A tyrosine on one helix of the target, a periplasmic protein, sat at the centre of this binding site, among hydrophobic side chains from helices and strands and a scattering of acidic ones. The design was a 73-residue minibinder with four helices. All structures and binding changes described here were predicted by a computational model, and none was observed experimentally.

Target sequence: MKKLLIILALISRLIAEDSSDLDEIKEEDIPKILSIIKDGTKEHLPMMLDDYTTLVDIVSVNNAIEYRNRINSANEHVKTILKADKGTLIKTTFDNNKSYLCSDYETRSLLKKGAVFIYVFYDMNNAELFKFSIQEKDCQ

Starting binder: PSRLSPRLVRRIRRRVRRLPRSFRRVVARYGPRRLYAFAFEGIEPESDEEADAAAAYVLSGGGLLRRLIEAAA

Predicted complex (target, then binder):
């Protein structure tokens, strides 16, 4: 048992350090890669991220993957932000997701090959509050 | 049509499965506030599991309302 765990850990580290597979990705591969990400992620939904936000669905179409989130619009602090600071919420969300996607080696590789990451946010009644997308052109 | 190698497909599936698992373990042990610290406060993860949990948190849109709510207080 212990020897098997050590062997599996070593194999995982060797596989994780090999980045040459990412160099093989072509633009035509993006829809399949996003579909694989969508299928594997969907198995774990809904995923409560914190007290305010839950990832409730994920879809992929062509070169786009769409994360669908529900915001706890029954919370009084959230209500205040949505009434008074919605523009700031949208800008802050866009800037943070862009910064991560542009700087993470794996997601940046997908963006460079034409992937589009879409984020949609719904209230507790499933009405769309806001939506944005991130593409390679958004990475300065 | 796409001709992804079986090796690349297995690598992607492994990462996709690992991220939600790492997220749940870190949240169960430390709470989501720890992930917020990794993602937004410049605190470096100390393990691959913590790094994966932080990645899942950000990729999924976590922490942004918390940031604004804390700034307004």
């Amino acid at each position: 048992m212990k020897k098997l765990l050590i062997i599996l850990a070593l194999i995982s580290r060797l596989i994780a350090e090999d980045s040459s597979d990412l160099d093989e990705i072509k633009e035509e591969d993006i829809p399949k890669i996003l579909s694989i990400i969508k299928d594997g992620t969907k198995e774990h939904l809904p995923m409560m991220l914190d007290d305010y936000t839950t990832l409730v669905d994920i879809v992929s179409v062509n070169n786009a993957i769409e994360y669908r989130n529900r915001i706890n619009s029954a919370n009084e602090h959230v209500k205040t932000i949505l009434k008074a600071d919605k523009g700031t919420l949208i800008k802050t969300t866009f800037d943070n997701n862009k910064s991560y996607l542009c700087s993470d080696y794996e997601t940046r590789s997908l963006l460079k090959k034409g992937a589009v990451f879409i984020y949609v946010f719904y209230d507790m009644n499933n009405a769309e509050l806001f939506k944005f997308s991130i593409q390679e052109k958004d990475c300065q | 049509p796409s001709r992804l190698s079986p090796r690349l497909v297995r690598r992607i599936r492994r990462r996709v499965r690992r991220l939600p698992r790492s997220f749940r373990r870190v949240v169960a042990r430390y709470g989501p506030r720890r992930l917020y610290a990794f993602a937004f406060e410049g605190i470096e993860p100390e393990s691959d599991e913590e790094a994966d949990a932080a990645a899942a948190y950000v990729l999924s849109g976590g922490g942004l309302l918390r940031r604004l709510i804390e700034a307004a207080a």

Each variant was made from, and compared with, the best design so far, called the reference.

## Leu59Arg

Predicted affinity fell with Leu59Arg, in the binder's third helix. Leucine had packed against target Tyr100 and made a backbone hydrogen bond to target Tyr119. The variant could not be placed reliably, but a flexible, charged side chain probably covered the aromatic ring less well.

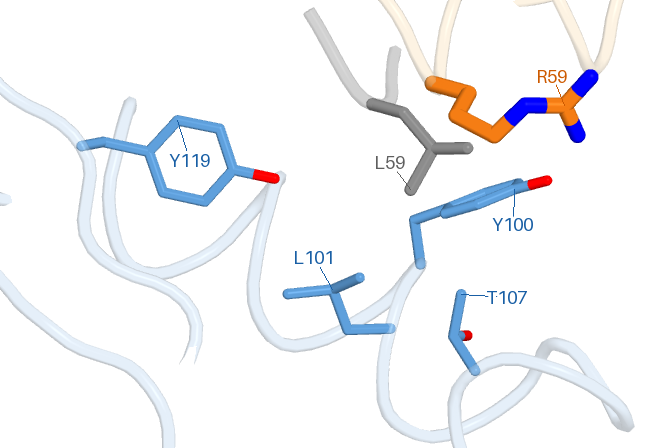
Leu59Arg, with the old side chain gray, the new one orange, and target Tyr100, Leu101, Thr107 and Tyr119 blue. The close-ups each come from a single predicted structure, whose polar contacts are dashed; some don't hold up in repeat predictions, and the text doesn't count them.

## Phe23Tyr

Phe23Tyr, in the first helix, was expected to give a weaker binder. Phenylalanine had rested on target Met47 and Leu49. The new contacts were uncertain, but tyrosine adds only a hydroxyl, which may have been costly to bury against these nonpolar residues.

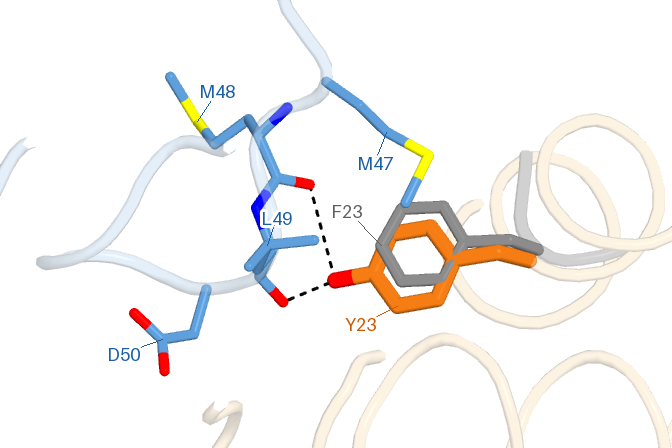
Phe23Tyr beside target Met47, Met48, Leu49 and Asp50.

## Ser2Ala

Ser2Ala left predicted affinity about the same and was not kept. In the binder's opening loop, serine had grazed target Asp29 and Lys32, and alanine only brushed Glu28 and Asp29. The hydroxyl apparently contributed little at this edge.

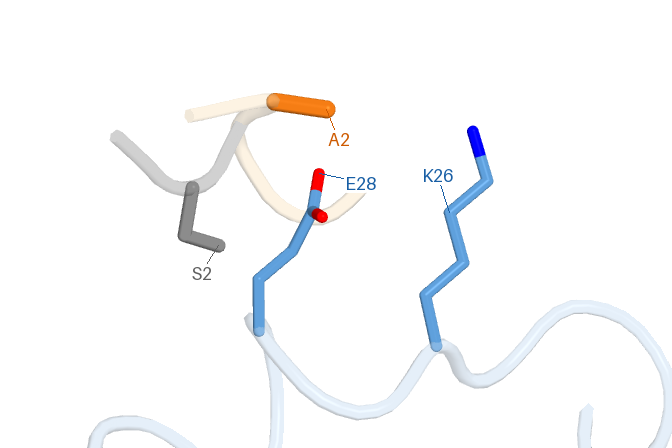
Ser2Ala near target Lys26 and Glu28.

## Val16Leu

By the model, Val16Leu made the design less likely to bind. This first-helix valine had fitted against target Ile37 and Gly40. Glycine lets a neighbouring helix approach closely, so the longer leucine may have lacked room, although no dependable structure showed this.

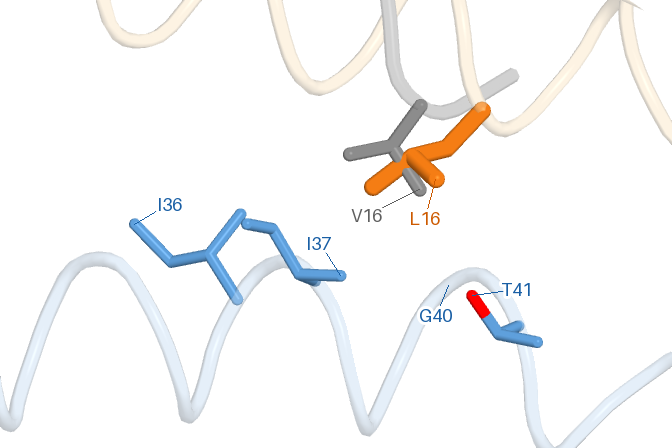
Val16Leu with target Ile36, Ile37, Gly40 and Thr41.

## Leu65Pro

Leu65Pro lowered predicted affinity and left the binding geometry unresolved. From the fourth helix, leucine had nestled among target Tyr52, Ile71, Ile81 and Leu89. Proline reaches less far and lacks the backbone NH used in helical hydrogen bonds, so both packing and helix may have suffered.

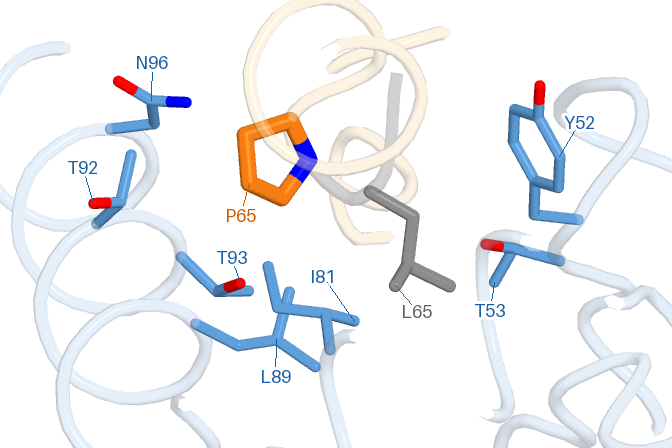
Leu65Pro among target residues including Tyr52, Ile81 and Leu89.

## Arg15Tyr

A weaker binder was expected from Arg15Tyr, in the first helix. Arginine had formed salt bridges with target Asp104 and Glu106. Tyrosine's placement was uncertain, but a neutral ring could not supply the positive charge that seemed to suit this acidic patch.

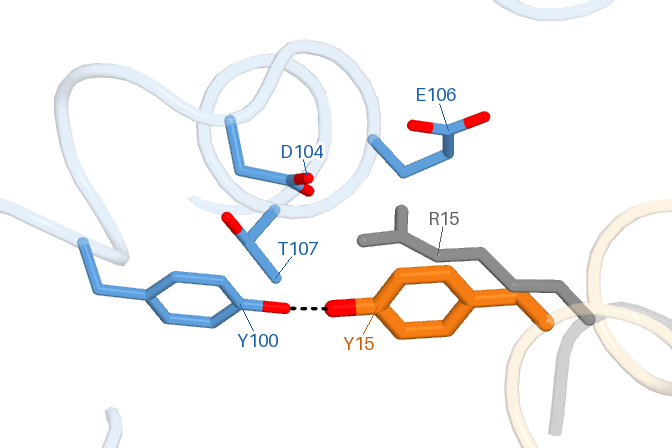
Arg15Tyr near target Tyr100, Asp104, Glu106 and Thr107.

## Val16Thr

With Val16Thr, predicted affinity fell, and no reliable complex emerged. Threonine keeps roughly valine's shape but trades a methyl for a hydroxyl. Together with the leucine result, this suggested that the surface at target Ile37 and Gly40 favored a side chain both compact and nonpolar.

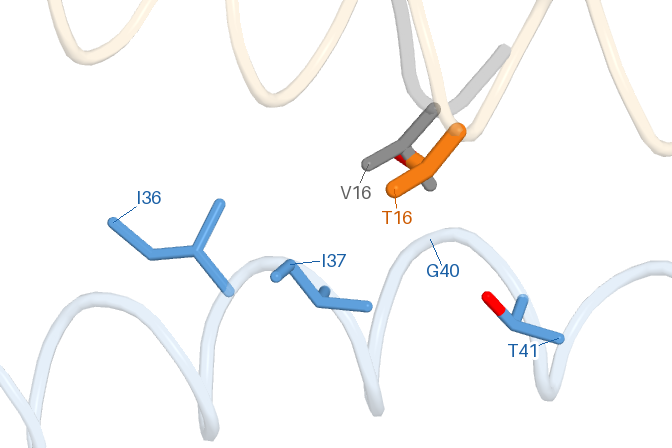
Val16Thr beside target Ile36, Ile37, Gly40 and Thr41.

## Tyr57Lys

The Tyr57Lys variant was far less likely to bind, by the model. This third-helix tyrosine had only skimmed target Leu49 and Asp50, and lysine's contacts were unresolved. Such light contact did not explain the large loss; the ring may have supported the binder's own fold.

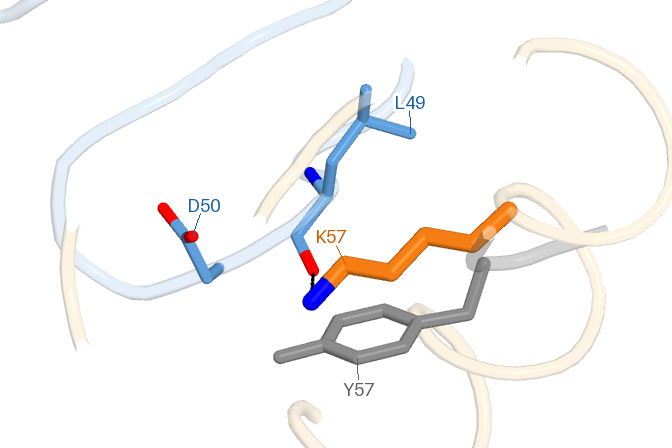
Tyr57Lys next to target Leu49 and Asp50.

## Leu59Ala

Leu59Ala was expected to weaken binding, and it yielded no trustworthy arrangement. Alanine could in principle keep the backbone hydrogen bond to target Tyr119, but offered little surface to Tyr100. With the arginine result, this pointed to a need for hydrophobic bulk.

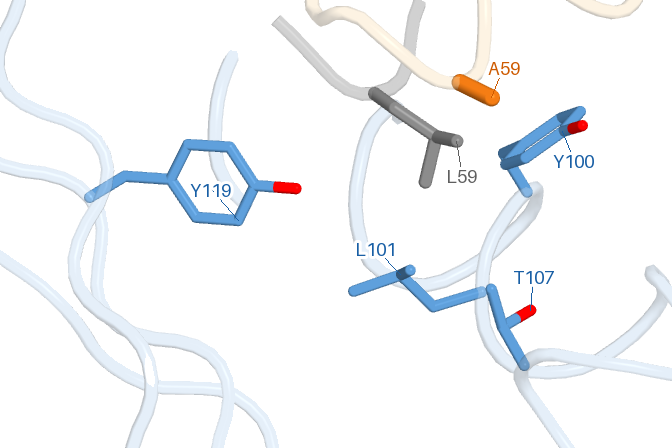
Leu59Ala with target Tyr100, Leu101, Thr107 and Tyr119.

## Val58Tyr

Predicted affinity dropped with Val58Tyr, in the third helix. Valine had lain against target Tyr100. Aromatic rings can stack, but no convincing fit appeared, and the larger side chain may have crowded this spot.

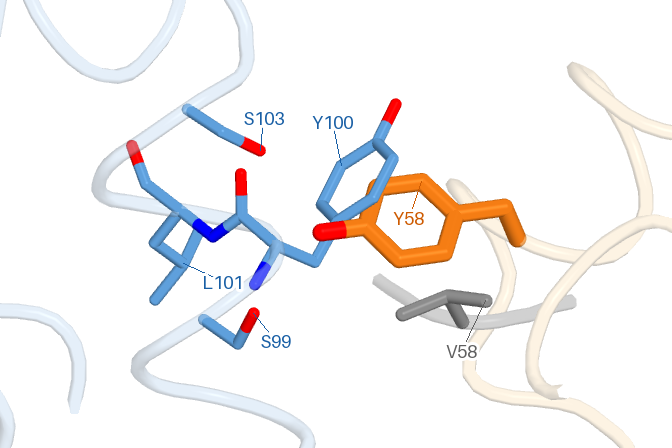
Val58Tyr near target Ser99, Tyr100, Leu101 and Ser103.

## Leu8Asn

Leu8Asn was expected to produce a much weaker binder. The first-helix leucine had contacted target Asp21 and Ile25, whereas the variant had no well-defined position. Asparagine is polar and a poorer helix former, so it may have cost both nonpolar contact and helical stability.

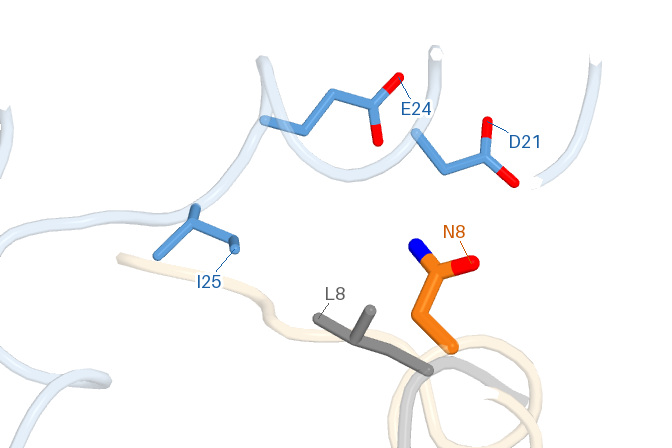
Leu8Asn beside target Asp21, Glu24 and Ile25.

## Arg13Ile

Arg13Ile, in the binder's first helix, reduced predicted affinity. Arginine had made only glancing contact with target Ile36, and isoleucine could not be located with confidence. The contacts left this result unexplained.

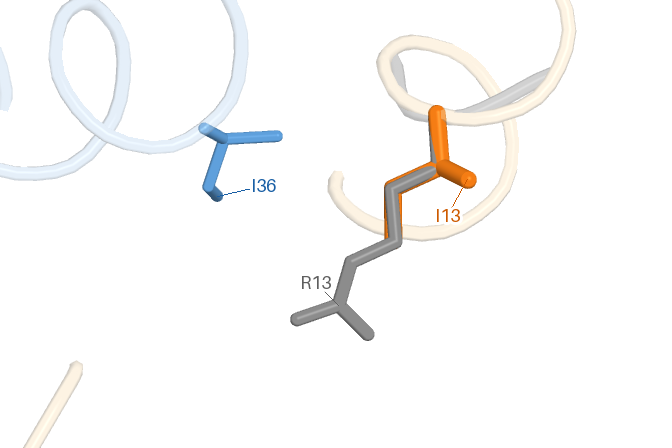
The binder's Arg13Ile substitution with target Ile36.

## Ser60Lys

Predicted affinity fell sharply with Ser60Lys. The small third-helix serine had tucked against target Leu49, on a strand. The variant's geometry was uncertain, but lysine probably brought too much length and an unpaired charge into a tight, largely nonpolar space.

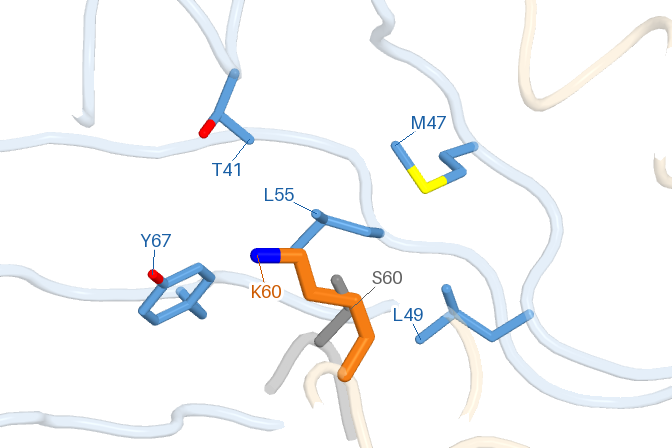
Ser60Lys among target Thr41, Met47, Leu49, Leu55 and Tyr67.

## Leu4Arg

The model made binding less likely with Leu4Arg and settled on no clear complex. From the binder's opening loop, leucine had leaned on target Asp29, Lys32 and Ile33. Arginine might have paired with the aspartate, but lost hydrophobic contact and the nearby lysine's charge plausibly mattered more.

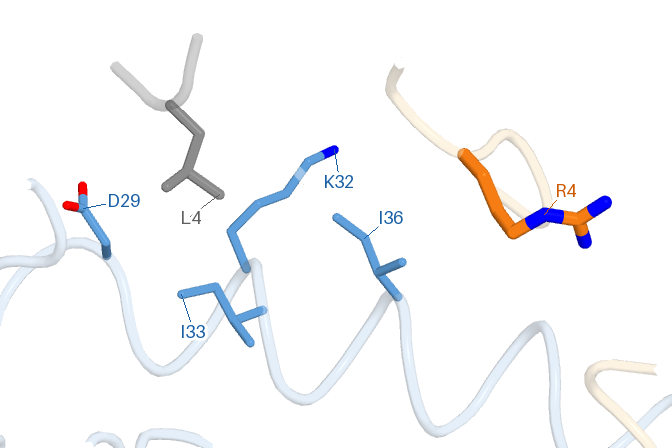
The binder's Leu4Arg substitution near target Asp29, Lys32, Ile33 and Ile36.

## Arg24Leu

A much weaker binder was expected from Arg24Leu, in the first helix. Arginine had lain against target His44, and its long chain and flat tip may have suited that ring better than a short, branched leucine. No reliable structure of the variant was available to check this.

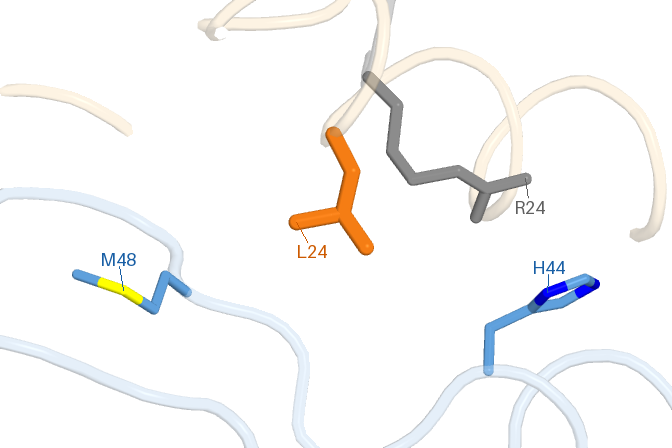
Arg24Leu with target His44 and Met48.

## Val16Trp

Val16Trp brought a steep fall in predicted affinity, with no credible placement. The largest side chain tried opposite target Ile37 and Gly40 fared worst, strengthening the inference that space between these helices was scarce.

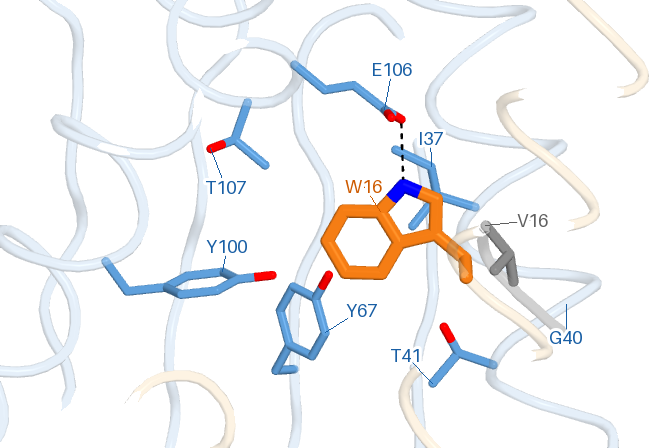
Val16Trp among target residues including Ile37, Gly40, Thr41 and Tyr67.

## Ala39Phe

By the model, Ala39Phe was far less likely to bind. This second-helix alanine had no persistent target contact, and phenylalanine's position was unresolved, so contacts offered no explanation. A bulky ring may have disturbed packing between the binder's helices. The starting design remained the reference.

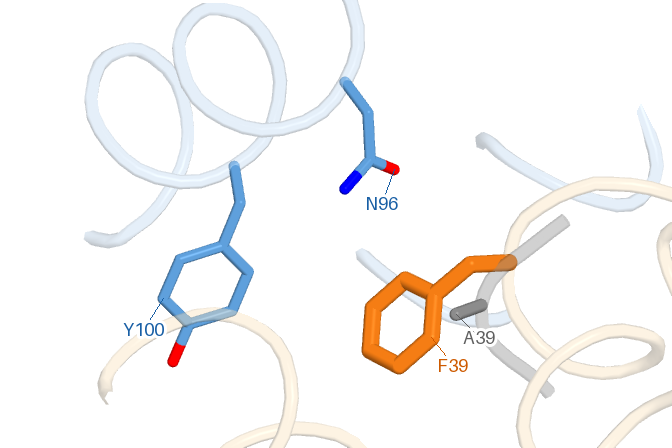
Ala39Phe near target Asn96 and Tyr100.

## Pro20Met

Predicted affinity rose greatly with Pro20Met, which became the reference. In the first helix, proline had touched target His44; methionine kept that contact and also reached Thr41 and Met47. Its flexible, nonpolar chain probably filled unused space, and removing proline may have relaxed the helix.

Elsewhere, binder Leu59 gained packing against target Tyr67 and Phe117, and binder Ser60 gained a backbone hydrogen bond to target Asn69. Binder Arg7 and Arg11 lost their packing against target Asp21 and Leu22, respectively, and binder Arg15 lost its salt bridge to target Asp104. The gains apparently outweighed these losses.

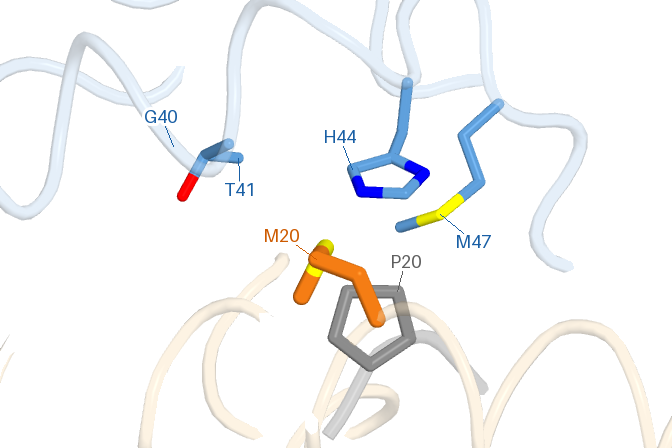
Pro20Met beside target Gly40, Thr41, His44 and Met47.

## Val58Asn

Added to Pro20Met, Val58Asn was expected to give a much stronger binder and was kept. Asparagine packed against target Tyr100, as valine had. Binder Arg13 and Ile69 gained packing against target Ile36 and Val78, respectively. Meanwhile, binder Arg11 lost its hydrogen bond to the backbone of target Asp18, and binder Phe40 and Ala55 lost their respective contacts with target Asn96 and Tyr100.

The local contact did not explain so large a gain. Since tyrosine here had lowered predicted affinity, albeit before Pro20Met, a compact polar residue may have let the binder settle in a way that a bulky one could not.

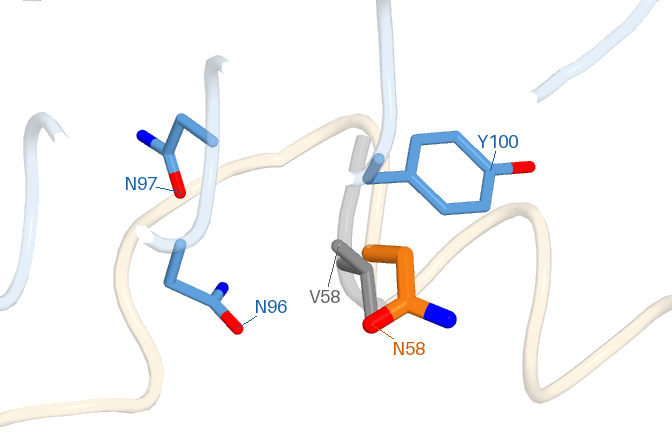
Val58Asn with target Asn96, Asn97 and Tyr100.

## The design and its site

The best design overall carried Pro20Met+Val58Asn and was expected to be a much stronger binder than the start, with a confidently modelled interface.

Final binder: PSRLSPRLVRRIRRRVRRLMRSFRRVVARYGPRRLYAFAFEGIEPESDEEADAAAAYNLSGGGLLRRLIEAAA

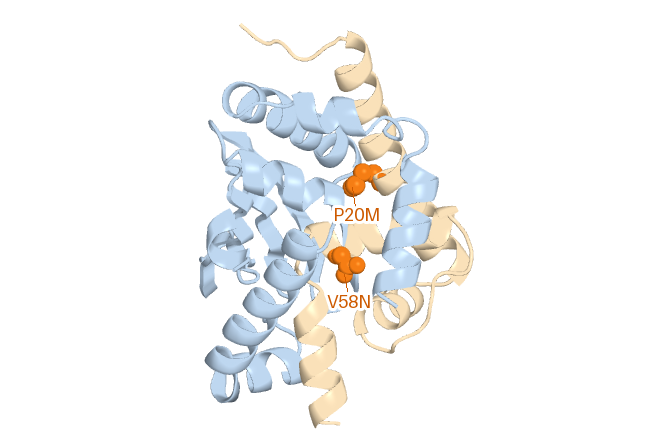
The final complex, with the target pale blue, the binder pale orange and the Pro20Met+Val58Asn side chains as orange spheres.

Along the binder's first helix and opening loop, the predictions favored nonpolar side chains sized to their spaces: leucines at 4 and 8, a compact valine at 16 opposite target Gly40, methionine at 20 reaching target Thr41, His44 and Met47, and phenylalanine at 23. Arginine was preferred at 15, beside target Glu106, at 24, against target His44, and at 13.

In the third helix, they favored Asn58 and Leu59 against target Tyr100, with Tyr57 and a small Ser60 by target Leu49. In the fourth, they favored keeping Leu65 in its hydrophobic pocket. They argued against added bulk at binder positions 16, 39, 58 and 60, added polarity at 8, 16 and 23, positive charge at 4, 57, 59 and 60, trimming Leu59, and proline at 20 or 65.